The starting design was a nanobody of 118 residues, modelled against a largely helical surface of phosphatidylglycerophosphatase and protein-tyrosine phosphatase 1. All structures and binding outcomes described here were computed, and none was measured.

Target sequence: MAASAWLEAGLARVLFYPTLLYTVFRGRVRGPAHRDWYHRIDHTVLLGALPLKNMTRRLVLDENVRGVITMNEEYETRFLCNTSKEWKKAGVEQLRLSTVDMTGVPTLANLHKGVQFALKYQALGQCVYVHCKAGRSRSATMVAAYLIQVHNWSPEEAIEAIAKIRSHISIRPSQLEVLKEFHKEITARAAKN

Starting nanobody: EVQLVESGGGLVQPGGSLRLSCAASGYTSSIISMGWYRQAPGKGREFVAAIYRGDLLLYADSVKGRFTISRDNSKNTVYLQMNSLRAEDTAVYYCAALVAGKSYTRYWGQGTQVTVSS

Predicted complex (target, then binder):
Amino acid sequence: MAASAWLEAGLARVLFYPTLLYTVFRGRVRGPAHRDWYHRIDHTVLLGALPLKNMTRRLVLDENVRGVITMNEEYETRFLCNTSKEWKKAGVEQLRLSTVDMTGVPTLANLHKGVQFALKYQALGQCVYVHCKAGRSRSATMVAAYLIQVHNWSPEEAIEAIAKIRSHISIRPSQLEVLKEFHKEITARAAKN
Amino acid sequence: EVQLVESGGGLVQPGGSLRLSCAASGYTSSIISMGWYRQAPGKGREFVAAIYRGDLLLYADSVKGRFTISRDNSKNTVYLQMNSLRAEDTAVYYCAALVAGKSYTRYWGQGTQVTVSS
């Protein structure tokens, strides 16, 4: 298990830039604001691919984004995205919940942190941009956890709601398992009270 | 339609305590969260605290460690225990319920005055 995890992390790093280049070419680099780059999921949450530095003004001014949840490891965002300091200068708080690209599963603890972060901005009437590399897997898992908390939906209902808006999301079986654990924990806590 | 009834406001000296209560009635099954906001004279409405399903608690930084939100689900009632009150806590406190539907709708109580003055 430990050796396999090291190999998966190494492969994710080696393949990051080639797969990002492919994603960028497919999405056309000019105007990353194309309909496939990000989608608004509800009044609070947007789900998308890497928030390139030139997207900052649009996210802050047009989408009212004041928080960013970054599911990427640091190497993935180093050259193309705002640093935490640059986000802060733009009036945006960044929460990093690092998850290995391609195979990674957000921990249950990180799902709770991300949901609490998003709900803080919901209470303020402000928006949160949730992302990974392509906005399809790691970040979609995070947004599904948010929807489970807010609506008391099953994991399957949350995923379907996201997929109706951003049809190319891809939730792996291991990611679905952590969402089921999240849902079970929330349901148990609600019943206790 | 959700109806919210607040109580517990009043006048208190700095360092004192108050406990606010908010009872919800009506169509309560769709409530996502209940919480408290406050509005001081000449300022906008400011988030104070909220409680979500599964006892997820949120607090504004200005009240962390001094205020505690809790609820009694058998009575559909949310409480805000306010300790170590300061002059800057003086405001009208509003109970709020966030309700899920096609869009999110926030319902408000009428507000209760909290005044912290020596």

Residues were numbered sequentially along each chain, without an antibody numbering scheme. CDR2 supplied much of the interface. Its Tyr52 lay against target Leu119 and hydrogen-bonded to Gln122, while Arg53 made backbone-mediated hydrogen bonds with target Gln149 and Val150 and rested on Asn152. In the same loop, Asp55 bonded to target Asn193, Leu56 met target Leu119 and Gln149, and Leu58 met target Gln116 and Leu119.

In CDR3, Tyr104 hydrogen-bonded to target Asp42 and His151 and joined Leu98 and Arg106 around target Gln122. Ile32 of CDR1 touched target Val150, and framework residues Tyr37 and Phe47 engaged target Ala123. Each variant was compared with the reference, the best design up to that point.

Histidine in place of Gly54, with arginine in place of Leu56, gave a predicted loss. The variant could not be placed reliably on the target, so its contacts were unknown. Putting a charge where leucine had met target Leu119 may have been costly, but the two substitutions were not separated.

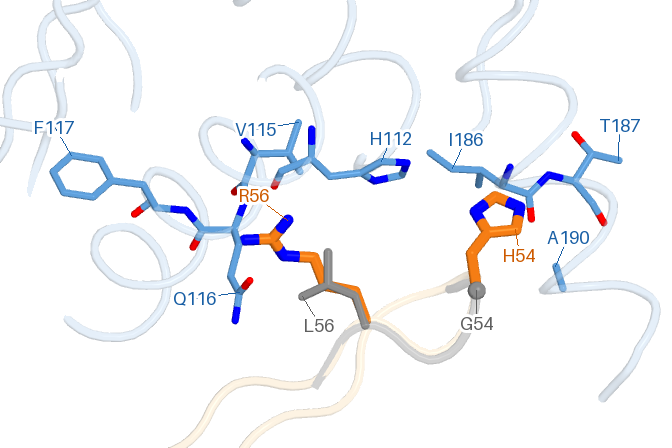
Arginine in place of Leu56 and histidine in place of Gly54 are laid onto the earlier design's pose near target Gln116, Ile186 and Ala190, with old side chains gray, new ones orange and target residues blue. Throughout, dashed lines are the polar contacts of just the one model drawn; a bond that most other predictions lack is treated as absent in the text.

Leucine in place of Asp55 and glutamine in place of Tyr104 also produced a predicted loss. No dependable pose emerged. The pair removed side chains that had bonded to target Asn193, Asp42 and His151, along with an aromatic ring, and either substitution could have been responsible.

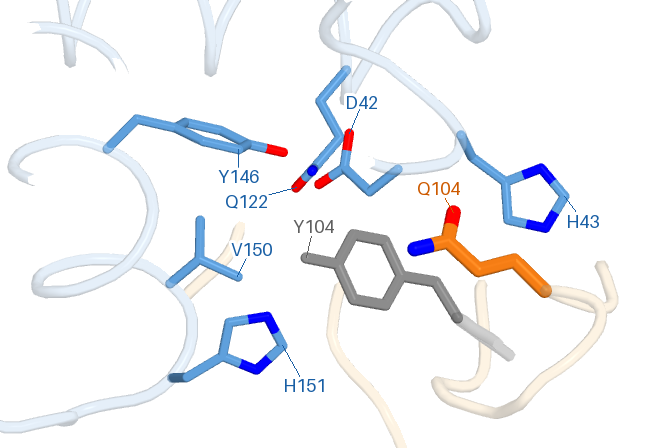
Glutamine in place of Tyr104 is shown with target Asp42, Gln122 and His151.

A predicted loss likewise followed phenylalanine in place of Ile32 combined with leucine in place of Tyr104. The binding geometry was again uncertain. Leucine could not reproduce the tyrosine's side-chain hydrogen bonds, and phenylalanine may have been too bulky beside target Val150.

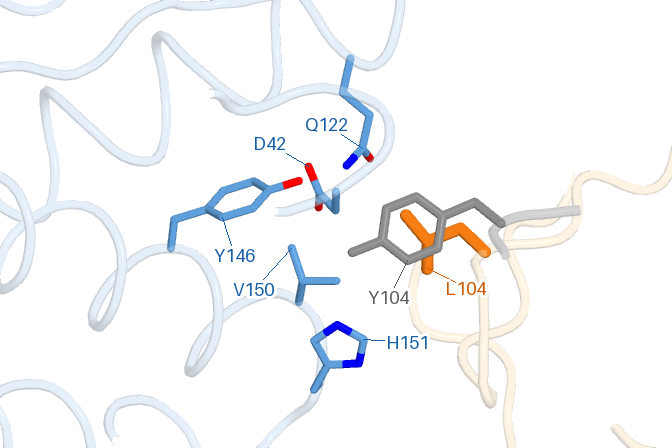
Leucine in place of Tyr104 is shown with target Asp42, Gln122 and His151.

Proline in place of Leu57, together with tryptophan in place of Tyr104, yielded a predicted gain. Tryptophan gave up the tyrosine's hydrogen bonds and its contact with target Gln122, but spread across target Asp42, His43, Val150 and His151. Position 57 remained at the fringe of the interface, and binder Leu56 lost contact with target Leu119. The broader ring plausibly suited this patch, although proline might also have helped by stiffening CDR2. Both substitutions were carried forward.

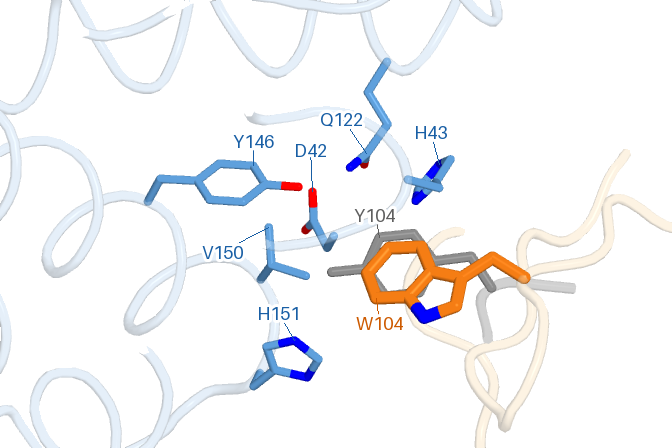
Tryptophan in place of Tyr104 is shown with target Asp42, His43, Val150 and His151.

Asparagine in place of Asp55 and serine in place of Val99 brought a further predicted gain. Residue 55 let go of target Asn193 and only grazed Arg189 and Ala190, while residue 99 in CDR3 had no persistent contact in either form. Binder Trp104 acquired a hydrogen bond to target His43 and ceased to lie against His151. The benefit may have been indirect, since the substituted residues' own contacts did not explain it. This variant became the reference.

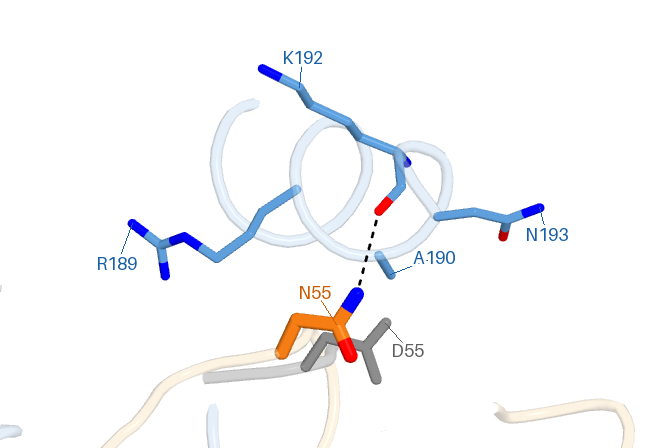
Asparagine in place of Asp55 is shown with target Arg189, Ala190 and Asn193.

Isoleucine in place of Leu56 caused a large predicted loss. The side chain kept its contact with target Gln149 and added Arg189, while binder Trp104 lost its bond to target His43. Isoleucine branches closer to the backbone than leucine and may have fitted the loop poorly, though the contacts alone did not account for so large an effect.

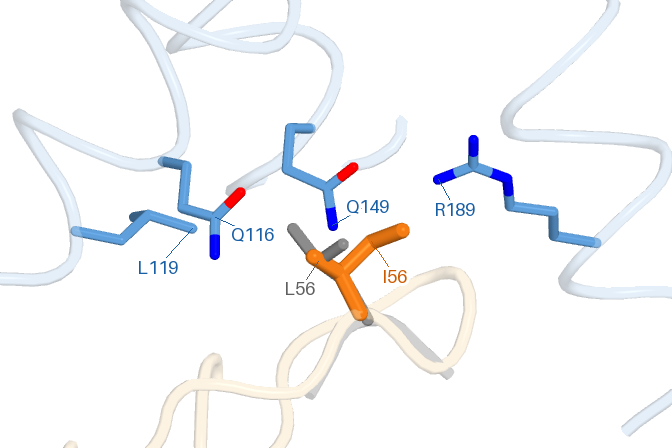
Isoleucine in place of Leu56 is shown with target Gln149 and Arg189.

With glycine in place of Ala100, the result was a predicted loss. This CDR3 residue's glancing contact with target His151 disappeared, as did the hydrogen bonds that the reference made from Arg53 to the target His151 backbone and from Trp104 to target His43. Glycine's extra flexibility may have unsettled the neighbouring interface.

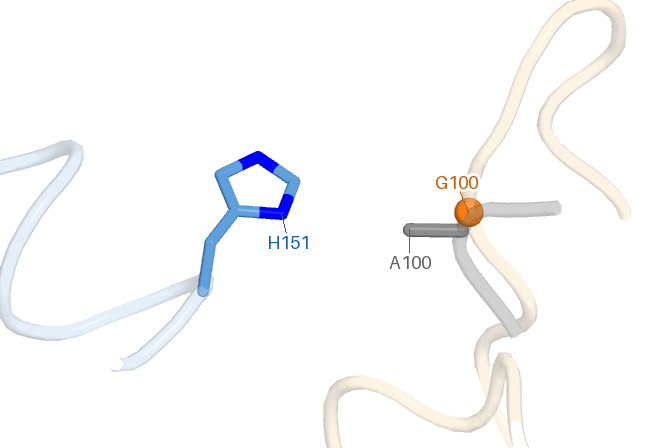
Glycine in place of Ala100 is shown with target His151.

Arginine in place of Gly54 left predicted binding essentially unchanged. Glycine had only skimmed the target, whereas arginine lay along target Asn152, Ile186 and Ala190 and hydrogen-bonded to Asn152. The cost of confining a flexible, charged side chain near nonpolar residues may have cancelled the added contact. The substitution was not kept.

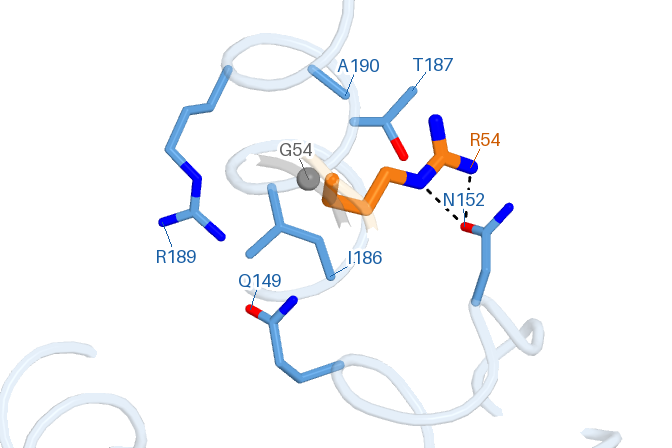
Arginine in place of Gly54 is shown with target Asn152, Ile186 and Ala190.

Leucine in place of Trp104 led to a large predicted loss. Close packing against target Asp42 and His43 dwindled to marginal contact, and the His43 hydrogen bond went with it. Binder Arg53 also lost its bond to target His151, and new CDR2 contacts with target Asn152 and Gln116 did not compensate. The smaller side chain apparently could not cover the surface that the flat indole ring had occupied.

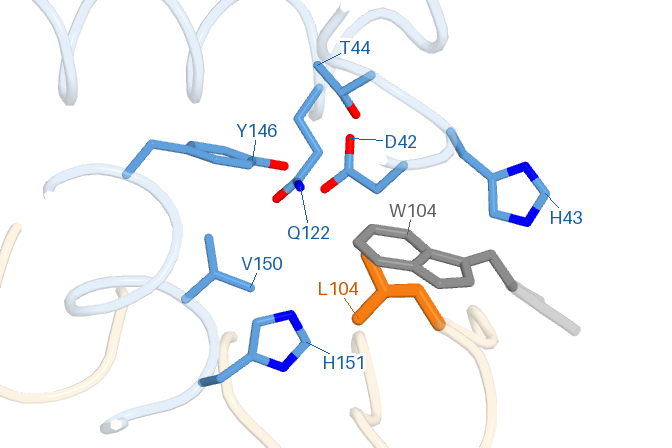
Leucine in place of Trp104 is shown with target Asp42, His43 and His151.

Pairing leucine in place of Ile32 with tyrosine in place of Leu56 gave a predicted loss. Residue 32 still met target Val150, and the tyrosine reached target Val115, Gln116, Leu119 and Arg189 as well as Gln149. Binder Trp104, however, no longer bonded to target His43. A wider footprint was therefore not sufficient, although neither substitution could be blamed individually.

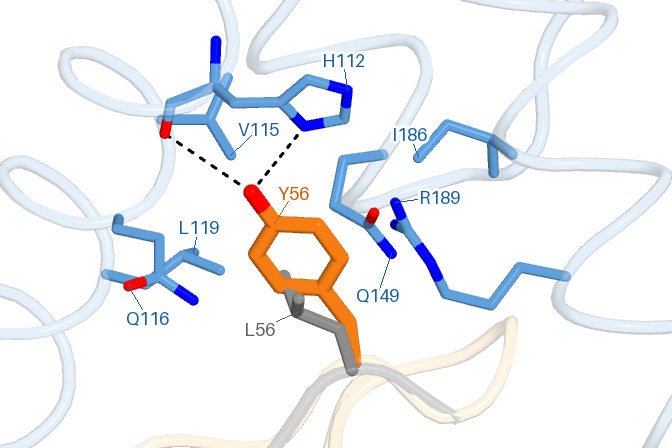
Tyrosine in place of Leu56 is shown with target Val115, Gln116, Leu119, Gln149 and Arg189.

Phenylalanine in place of both Tyr52 and Leu98 resulted in a predicted loss. Without its hydroxyl, residue 52 stayed on target Leu119 but lost both its hydrogen bond and its packing with Gln122. Phe98 retained target Gln122 and added His43. Elsewhere, binder Arg53 exchanged its bond to target His151 for packing, binder Leu58 left target Leu119, and binder Trp104 lost its bond to target His43. The missing hydroxyl was a plausible cause, as was the extra bulk at position 98.

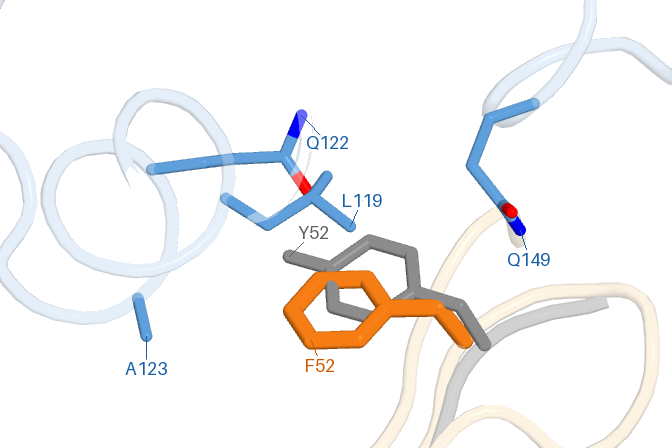
Phenylalanine in place of Tyr52 is shown with target Leu119 and Gln122.

Leucine in place of Gly54 produced a large predicted gain. Where glycine had offered almost no contact, leucine settled against target Asn152, Ile186 and Ala190, and binder Arg53 gained packing against target His151. Arginine at position 54 had reached the same residues without benefit, which suggested that this partly nonpolar patch preferred an uncharged, hydrophobic partner. The bond from binder Trp104 to target His43 disappeared here too, so its absence alone was a weak explanation for earlier losses. Leu54 was adopted into the reference.

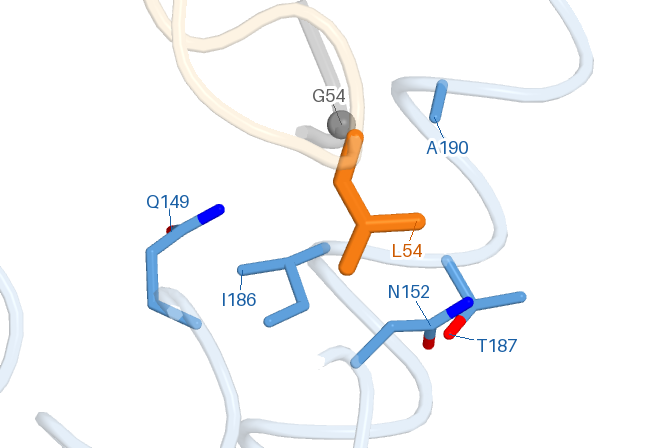
Leucine in place of Gly54 is shown with target Asn152, Ile186 and Ala190.

Valine in place of Leu54, with isoleucine in place of Leu56, incurred a large predicted loss. The shorter Val54 kept target Asn152 and Ile186 but traded Ala190 for Gln149, while residue 56 shifted from target Gln149 to Ile186 and Arg189. Between them, binder Arg53 lost its hydrogen bonds to target Gln149 and His151. Two beta-branched residues may have distorted the loop, but Ile56 had already been damaging alone, leaving valine's share unclear.

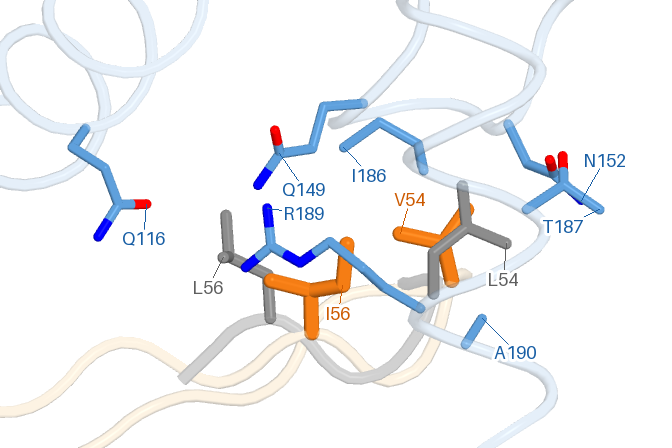
Valine in place of Leu54 and isoleucine in place of Leu56 are shown with target Gln149, Asn152, Ile186 and Arg189.

For threonine in place of Leu56, the predicted loss was again large. Threonine preserved the contact with target Gln149 and even added a hydrogen bond to it, so the contacts offered no explanation. Like isoleucine, threonine branches at the beta carbon, which supported the inference that this shape was poorly tolerated here.

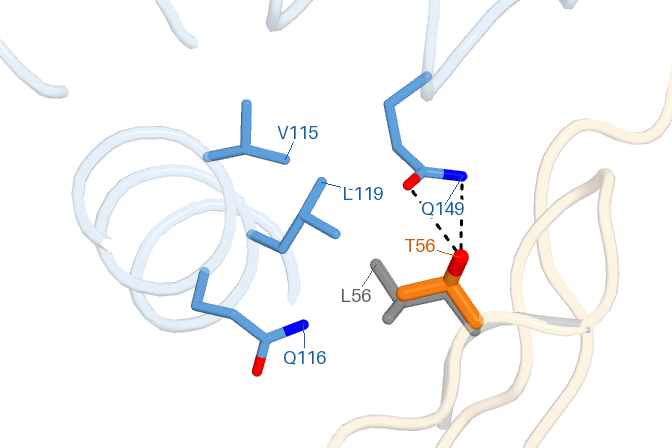
Threonine in place of Leu56 is shown with target Leu119 and Gln149.

Phenylalanine in place of Ile32, this time alone, gave a large predicted loss. Both side chains rested on target Val150, and no change in contacts revealed the cause. A rigid aromatic ring may have fitted this space less well than a compact aliphatic group.

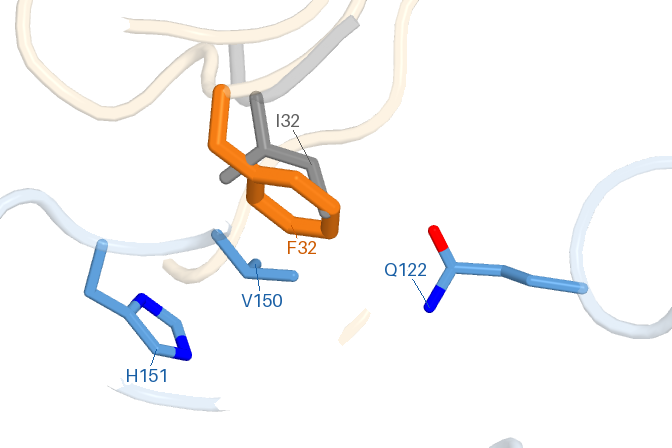
Phenylalanine in place of Ile32 is shown with target Gln122, Val150 and His151.

The variant with proline in place of Tyr52 and histidine in place of Leu98 showed a large predicted loss. It had no trustworthy pose. Both original residues had contacted target Gln122, and proline, besides removing the ring that covered target Leu119, could have altered the CDR2 backbone.

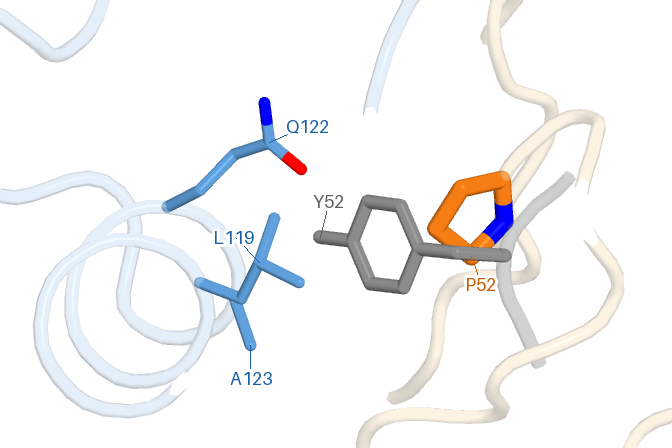
Proline in place of Tyr52 is shown with target Leu119, Gln122 and Ala123.

Glutamine in place of Pro57 and isoleucine in place of Trp104 together caused a large predicted loss. Residue 57 lost its slight contact with target Gln116. Ile104 still met target Asp42 and His43 and bonded to His43 through its own backbone, while binder Leu56 regained target Leu119. These contacts did not explain the outcome, which might have reflected the removal of the broad ring, of proline's rigidity, or of both.

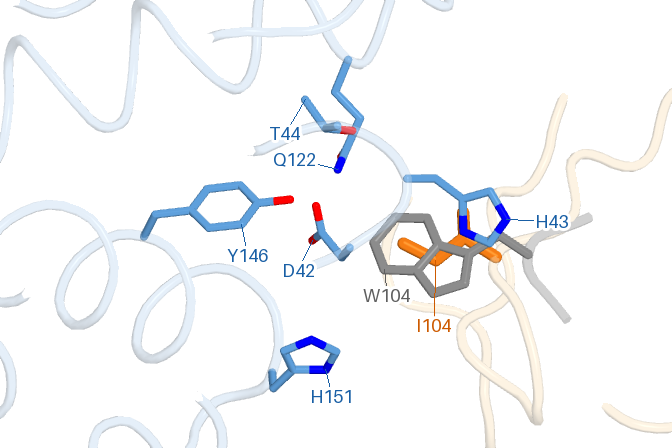
Isoleucine in place of Trp104 is shown with target Asp42, His43 and His151.

The best design overall carried leucine in place of Gly54, asparagine in place of Asp55, proline in place of Leu57, serine in place of Val99 and tryptophan in place of Tyr104. It represented a large predicted gain over the start, and its interface was modelled with confidence.

Final nanobody: EVQLVESGGGLVQPGGSLRLSCAASGYTSSIISMGWYRQAPGKGREFVAAIYRLNLPLYADSVKGRFTISRDNSKNTVYLQMNSLRAEDTAVYYCAALSAGKSWTRYWGQGTQVTVSS

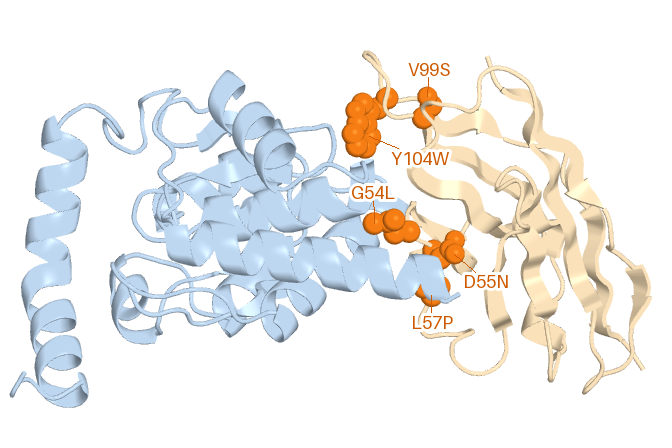
The whole final complex is shown with the target in pale blue, the binder in pale orange and the side chains that differ from the start as orange spheres.

Taken together, the predictions favored a binder with a hydrophobic leucine at position 54, against target Asn152, Ile186 and Ala190, and a broad aromatic side chain at position 104, against target Asp42 and His43. They also favored keeping Leu56 beside target Gln149, Ile32 beside target Val150, and alanine over glycine at binder position 100. Tyr52 and Leu98 appeared worth retaining around target Gln122, although they were only changed together. Binder Asn55, Pro57 and Ser99 arrived in successful pairs, and their individual value remained unresolved. Binder Tyr37, Phe47, Arg53, Leu58 and Arg106 completed the interface but were never varied.

The predictions disfavored beta-branched residues at binder position 56, phenylalanine at 32 and smaller nonaromatic side chains at 104. Extra contacts or hydrogen bonds did not reliably bring a predicted gain, and on this surface the shape and nonpolar fit of a side chain appeared to be the better guide.